The target is a phage associated protein from Neisseriaceae, possibly a single domain of it.

Target sequence: MIKQFEIHGGVKKQLQAYLDAQNTDLKTAMDSEPLNREVAAIVHDGLPAMVKKIYSLEKMQKFFWEKKDLMVEFVAARLAAAEKKPKGSKNTNQKKR

Starting minibinder sequence: DRREREIIEELARDLREDLREAFREIMRDDDGDDDSRRRYIRAAQRIILAEIIFVLLEIADDD

The predicted pose of the binder on its target:
Amino acid sequence: MIKQFEIHGGVKKQLQAYLDAQNTDLKTAMDSEPLNREVAAIVHDGLPAMVKKIYSLEKMQKFFWEKKDLMVEFVAARLAAAEKKPKGSKNTNQKKR
Amino acid sequence: DRREREIIEELARDLREDLREAFREIMRDDDGDDDSRRRYIRAAQRIILAEIIFVLLEIADDD
């Protein structure tokens, strides 16, 4: 069941503090296996207990490492759209891509 | 957009397979309700994927 309250605010804070402490950004951290593992652990810790019961930390860390390029690419694509390029700052018709 | 959607779909597919495997390891292939199991896996998939996506975007969208 999806809750209306997603627990991403606290996870965001922890992750941002971690990246700041490592003096790096998300894209660089995802490409470094030790940093990637910690990012996955921070996100995993924020999941509901019911989800963590079936989806172990190890599986989460493996998923983050195996899919790191896709995750980084998704973030890059969303940031490019949010930059409000001349072709659509208010246009949500991004499916044209 | 289309690429974003393709990425989300691929992540969701891989995550669903991970969850199926994890469920198999924890639960025997018993006489449990298959519809309930599928619903739990789909719910877990959506929760995990949403958390990943939102957190990654919130961090990348820092000023």
């Amino acid at each position: 069941m999806i809750k209306q309250f997603e627990i991403h605010g606290g996870v965001k804070k922890q992750l941002q503090a971690y990246l700041d402490a490592q003096n790096t950004d998300l894209k660089t951290a995802m490409d470094s296996e030790p940093l990637n593992r910690e990012v996955a652990a921070i996100v995993h810790d924020g999941l509901p207990a019911m989800v963590k019961k079936i989806y172990s930390l190890e599986k989460m860390q493996k998923f983050f490492w195996e899919k790191k390029d896709l995750m980084v690419e998704f973030v890059a694509a969303r940031l490019a759209a949010a930059e409000k390029k001349p072709k659509g700052s208010k246009n949500t018709n991004q499916k044209k891509r | 957009d289309r690429r974003e959607r393709e990425i989300i779909e691929e992540l969701a597919r891989d995550l669903r397979e991970d969850l199926r495997e994890a469920f198999r390891e924890i639960m025997r292939d018993d006489d449990g309700d298959d519809d309930s199991r599928r619903r739990y896996i789909r719910a877990a998939q959506r929760i995990i994927l949403a958390e990943i996506i939102f957190v990654l975007l919130e961090i990348a969208d820092d000023d």

All structures and effects on binding here are computed predictions, presumably reasonable but never measured.

The first variant makes the binder mutations Leu11Tyr, Glu25Val and Ile59Gln. In the first helix, Leu11 rests on target Phe63, Lys67 and Leu70, and Glu25 pairs with target Lys59. In the second, Ile59 touches target Lys12, Leu15, Gln16 and Leu26. The change is predicted to hurt binding badly, so the starting design remains the baseline. No reliable placement of the binder emerges, leaving crowding at 11 and lost hydrophobic packing at 59 as guesses.

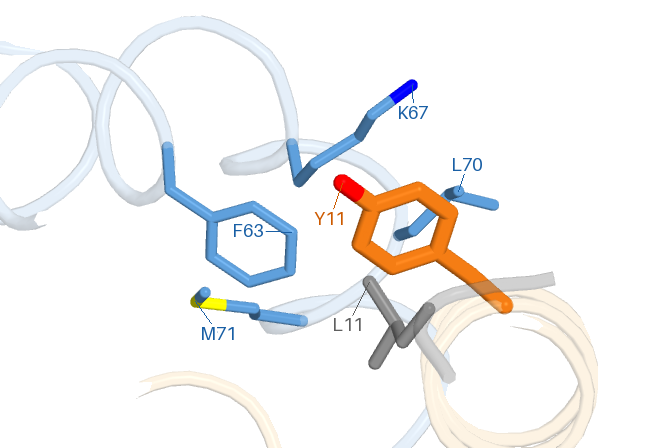
Leu11Tyr overlaid on the earlier pose, with the old side chain gray, the new one orange, and target Phe63, Lys67, Leu70 and Met71 blue. Here and below, any dashes link polar atoms that lie close in one sampled model; some don't hold up in repeat predictions, and the text doesn't count them.

Next come Arg3Asn, Ala43Leu and Phe54Thr. Arg3 forms a salt bridge with target Glu73, Ala43 has no stable partner, and Phe54 leans on target His8. Against the baseline, this variant likely ties on predicted binding and is not kept. Thr54 still meets His8, Asn3 and Leu43 make no lasting contact, and binder Glu58 loses its bridge to target Lys12. Neither bridge nor the aromatic ring seems essential.

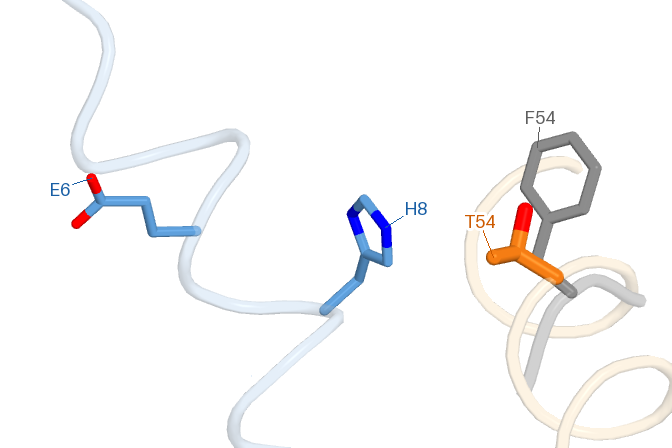
Phe54Thr beside target Glu6 and His8.

Glu21Gln, Arg46Glu and Ile59Lys replace a glutamate that grazes target Lys59, an arginine with no stable contact, and the isoleucine lying against target Leu15 and Leu26. Predicted binding deteriorates, and the baseline stands. Lys59 of the binder only brushes target Lys12, Gln16 and Leu19, while the other two stay unengaged. A charge probably suits this partly hydrophobic patch poorly.

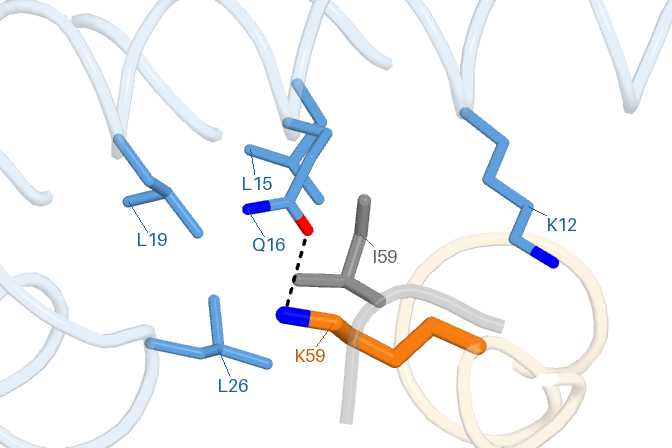
Ile59Lys among target Lys12, Leu15, Gln16, Leu19 and Leu26.

Asp14Glu lengthens an acid paired with target Lys67, and Ala44Leu enlarges a second-helix residue that skims target Val51 and Ile54. We'd expect binding on par with the baseline's, and neither is adopted. Glu14 keeps the bridge and reaches target Phe63, but sits near the like charge of target Glu66. Leu44 meets target Ile54. Elsewhere one salt bridge forms and another breaks, so gains and costs may cancel.

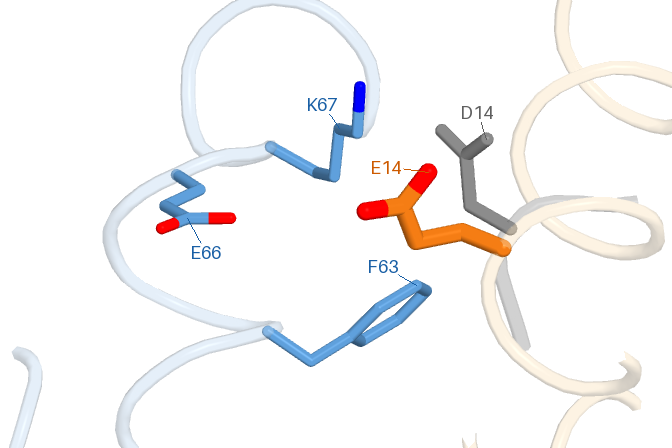
Asp14Glu with target Phe63, Glu66 and Lys67.

The next variant combines Asp18Leu, Ile26Lys and Ile53Leu. In the first helix, Asp18 hardly reaches target Tyr55, Lys59 and Phe63, and Ile26 touches target Ile54. In the second, Ile53 touches target Phe74. The change is predicted to help binding, and all three mutations enter the baseline. Leu18 settles against target Phe63, Lys26 and Leu53 keep their predecessors' partners, and binder Leu57 adds target Leu79. Replacing an acid with a hydrophobic group beside an aromatic ring plausibly helps, though no mutation is tested alone.

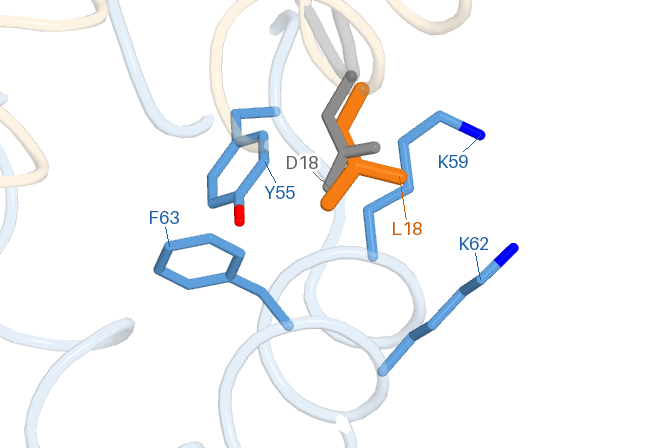
Asp18Leu near target Tyr55, Lys59, Lys62 and Phe63.

Ile48Val and Leu57Val shorten two second-helix residues. Ile48 contacts target Leu47, Val51 and Tyr55, while Leu57 contacts target Val75, Arg78 and Leu79. Against the baseline, the pair likely loses heavily on predicted binding and is dropped. Val48 touches target Phe5 and Val51, and Val57 trades target Leu79 for Phe74. Binder Ile52 also leaves target Phe63 and Met71, suggesting that smaller side chains let the helix shift out of its seat.

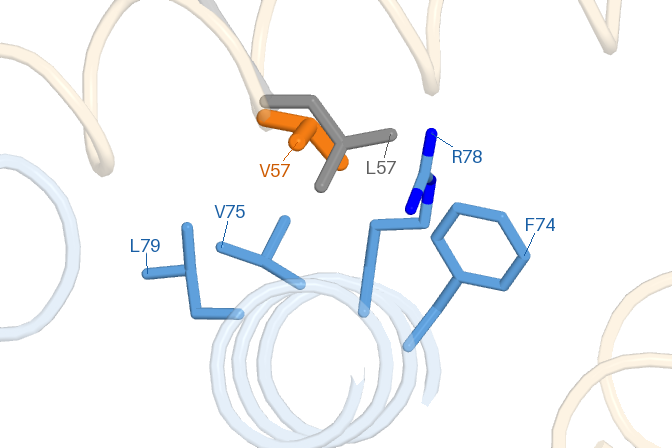
Leu57Val with target Phe74, Val75, Arg78 and Leu79.

Arg3Asn returns with Lys26Val, altering the partners of target Glu73 and Ile54, respectively. Modelled binding deteriorates sharply, and the baseline is unchanged. The binder finds no dependable position, so contacts cannot explain the result. The earlier tolerance of Asn3 casts suspicion on Val26, but that was in a different background.

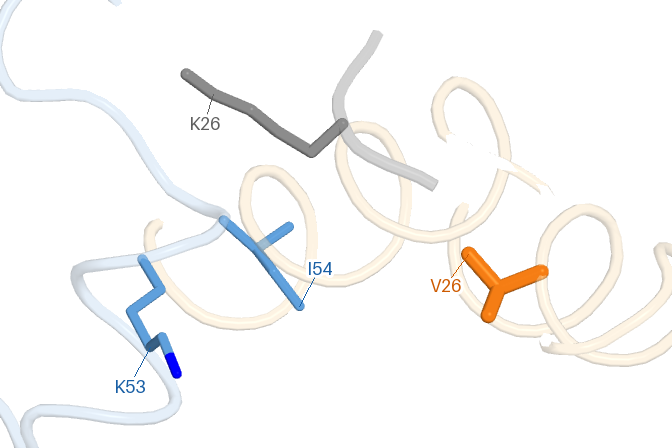
Lys26Val overlaid on the earlier pose, beside target Lys53 and Ile54.

Ala44Leu is now paired with Asp63Asn. Ala44 has no stable contact in this baseline, and the binder's terminal Asp63 only grazes target Gln16. We'd expect stronger binding than the baseline's, and both are carried forward. Leu44 lies against target Ile54, and Asn63 hydrogen bonds to Gln16. Binder Leu18 also reaches target Lys62, and binder Lys26 bonds to the backbone of target Lys53. Since Leu44 earlier came with a tie, the amide or the new background may matter.

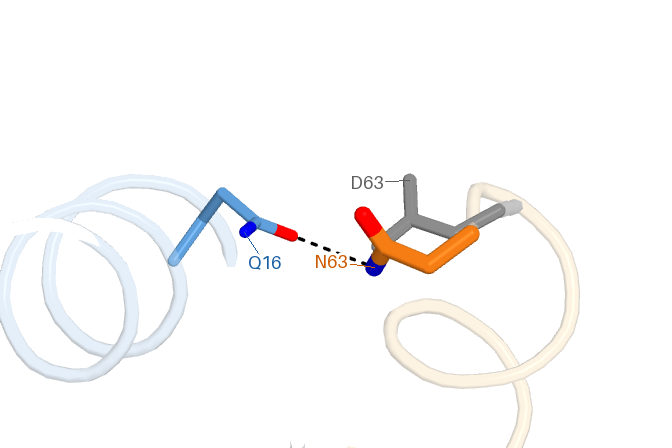
Asp63Asn beside target Gln16.

Glu10Asp, Glu21Asp and Leu56Phe follow. Glu10 bridges to target Lys67 and touches target Leu70, Glu21 bridges to target Lys59, and Leu56 sits among target Leu26, Phe64 and Met71. The change is predicted to hurt binding and is discarded. Asp10 keeps its contacts, Asp21 loses its bridge, and Phe56 additionally reaches target Met30, Val39 and Val75. Binder Lys26, Leu44 and Glu51 each lose an interaction, so the ring may be accommodated at the expense of fit elsewhere.

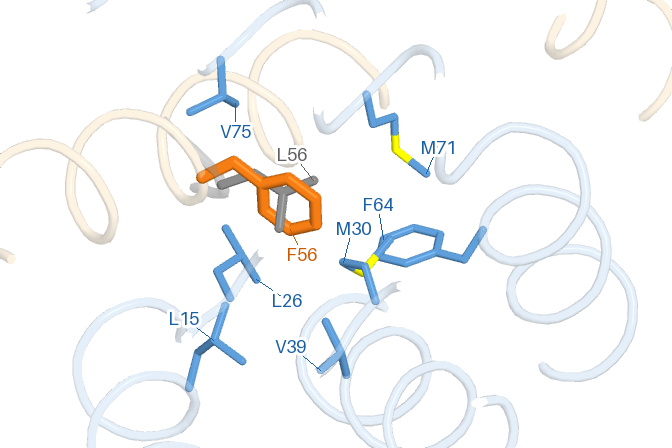
Leu56Phe among target Leu26, Met30, Val39, Phe64, Met71 and Val75.

Glu4Asp and Asp14Gln alter two first-helix acids. Glu4 lies along target Phe74, Ala77 and Arg78, making both a salt bridge and a backbone hydrogen bond with that arginine. Asp14 pairs with target Lys67. We'd expect binding far weaker than that of the baseline, which stays. Asp4 retains only target Phe74, and Gln14 touches target Phe63 and Lys67 without a bridge. Lost reach at 4 and lost charge at 14 could both contribute.

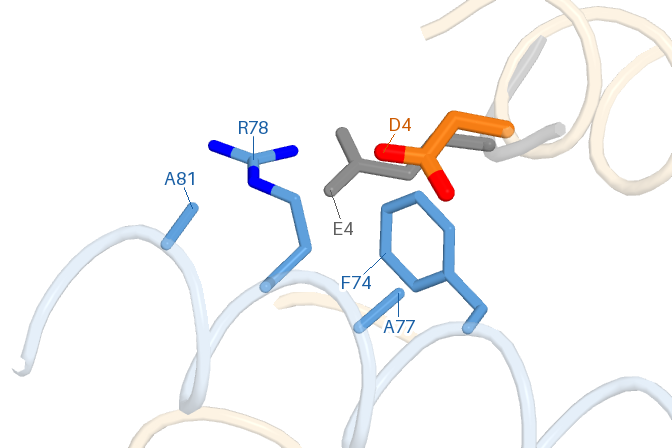
Glu4Asp with target Phe74, Ala77, Arg78 and Ala81.

Met27Phe changes a loop residue with no stable target contact, and Glu58Ala removes a second-helix acid paired with target Lys12. Against the baseline, this variant likely wins on predicted binding, and both mutations are kept. Phe27 stays unengaged, and Ala58 still touches Lys12. The contacts do not explain the gain, though binder Asp62 pairs with that lysine in this design and may make Glu58 dispensable.

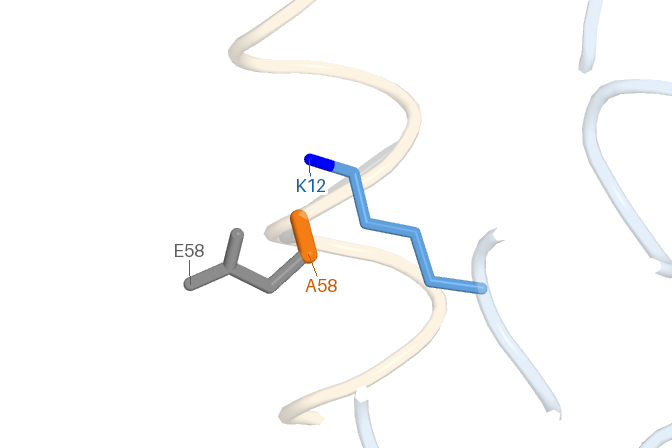
Glu58Ala beside target Lys12.

Leu56Phe, Leu57Ala and Ile59Val cluster late in the second helix. Leu56 touches target Leu26 and Met71; Leu57 touches target Phe74, Val75 and Arg78; Ile59 touches target Lys12, Leu15, Gln16 and Leu26. Computed binding deteriorates, and none is retained. Phe56 again reaches further, but Ala57 loses steady contact and Val59 keeps only the target leucines. Bulk at 56 apparently cannot replace its neighbours' packing, and may itself be a burden.

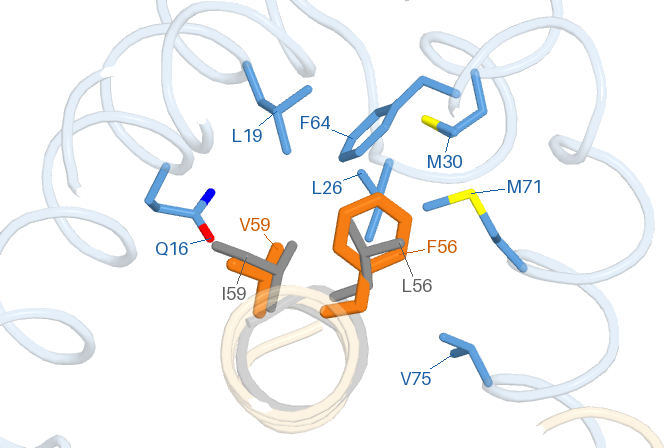
Leu56Phe and Ile59Val with target Gln16, Leu19, Leu26, Met30, Phe64, Met71 and Val75.

In the first helix, Ile7Val trims a residue touching target Leu70, Glu73 and Phe74, and Arg16Ala trims one with no stable partner. The change is predicted to hurt binding, leaving the baseline in place. Val7 reaches only target Leu70, and Ala16 remains unengaged. Lost packing at 7 is the likelier cause, though an indirect effect of Ala16 is possible.

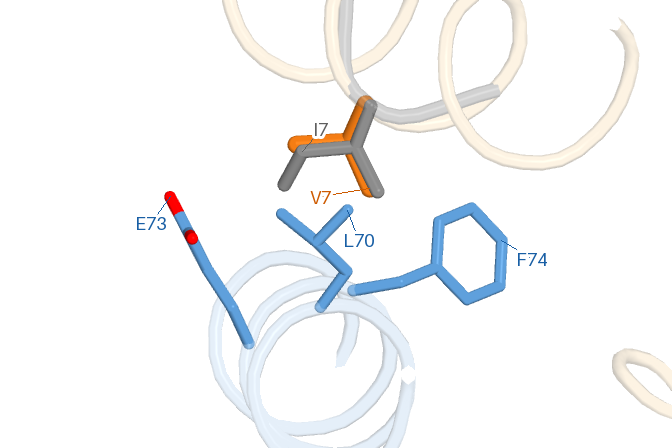
Ile7Val with target Leu70, Glu73 and Phe74.

Another variant carries Glu10Arg, Arg37Ala and Gln45Thr. Of the original residues, only Glu10 steadily contacts the target, at Leu70. Against the baseline, it likely loses on predicted binding and is set aside. Arg10 keeps that contact, the other two gain none, and binder Leu44 leaves target Ile54. A positive charge near target Lys67 may be unfavorable, but the contacts do not establish this.

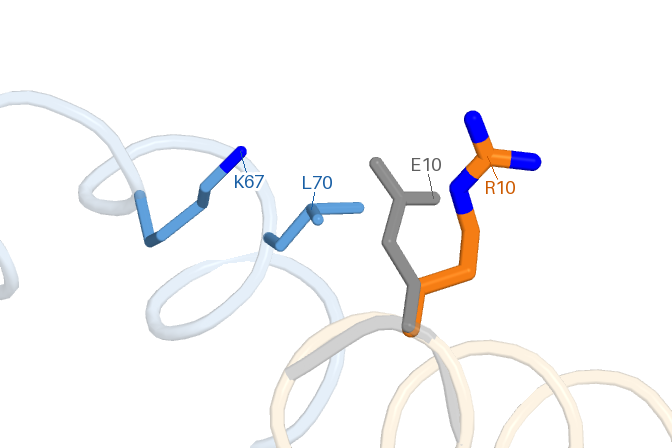
Glu10Arg near target Lys67 and Leu70.

Ile8Met and Leu11Trp change neighbours on the first helix. Ile8 rests on target Phe74, and Leu11 on target Phe63, Lys67 and Leu70. We'd expect much weaker binding than the baseline's, so neither is kept. Met8 scarcely reaches Phe74, while Trp11 adds target Met71 and Phe74, and binder Ile52 loses Met71. As may have happened with tyrosine, a large ring at 11 could crowd out other packing.

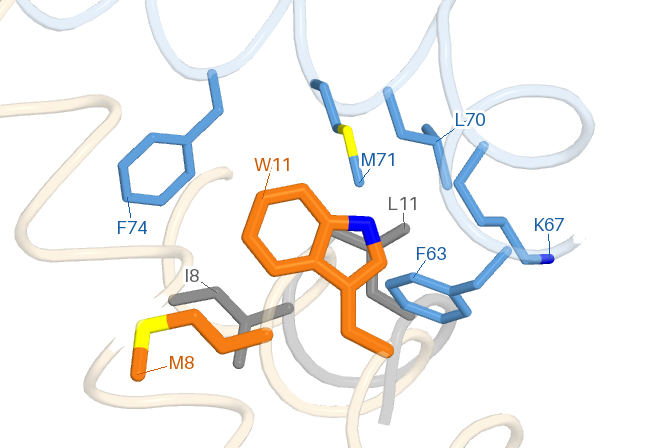
Leu11Trp and Ile8Met among target Phe63, Lys67, Leu70, Met71 and Phe74.

Leu19Ala, Glu51Gln and Ile59Val are tried together. Binder Leu19 touches target Tyr55, Glu51 hydrogen bonds to target His8 and touches target Leu47, and Ile59 occupies its patch around target Leu15 and Leu26. Predicted binding deteriorates, and the baseline holds. Ala19 keeps Tyr55, but Val59 loses Leu26, and Gln51 turns to bond with the backbone of target Phe5 and Ile7. The redirected hydrogen bonding and thinner packing may share the blame.

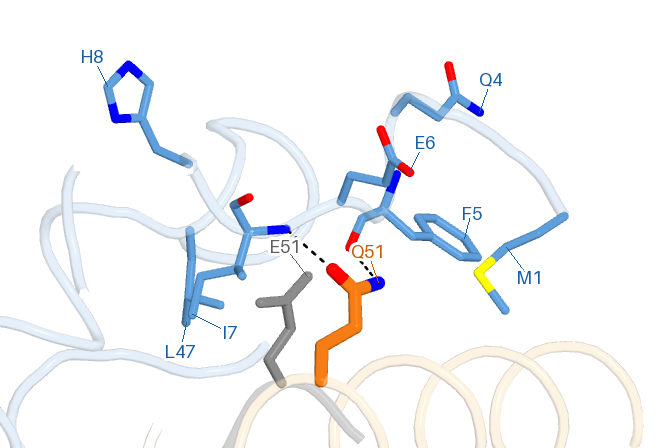
Glu51Gln with target Phe5, Glu6, Ile7, His8 and Leu47.

The best design carries Asp18Leu, Ile26Lys, Met27Phe, Ala44Leu, Ile53Leu, Glu58Ala and Asp63Asn. It has a confidently modelled interface and is predicted to bind far better than the start.

Final sequence: DRREREIIEELARDLRELLREAFREKFRDDDGDDDSRRRYIRALQRIILAEILFVLLAIADDN

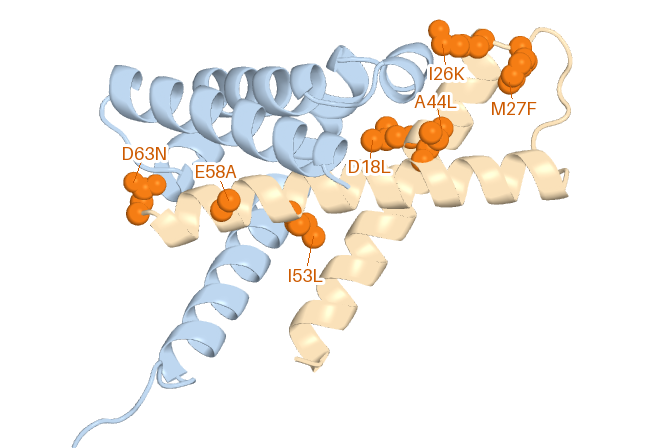
The final complex, with the target pale blue, the binder pale orange, and side chains that differ from the start as orange spheres.

The predictions favor two helices presenting medium-sized aliphatic side chains. Binder Ile7, Ile8, Leu11, Leu18 and Ile52 cover the target surface around Phe63, Leu70 and Phe74. Binder Ile48 sits by target Val51 and Tyr55, Leu57 by target Val75, and Leu56 and Ile59 by target Leu26. Around this core, the favored design places Glu4 at target Arg78, an acid at 14 by target Lys67, Glu51 at target His8, Leu44 at target Ile54 and Asn63 at target Gln16. The ring at binder position 54 and the acid at 58 appear dispensable.

Because mutations came in groups, each preference is an inference. With that caution, the predictions favor avoiding aromatics at binder positions 11 and 56, shorter side chains at 4, 7, 48 and 57, and polar or smaller ones at 59. Touching more of the target does not by itself improve predicted binding when the existing fit is disturbed.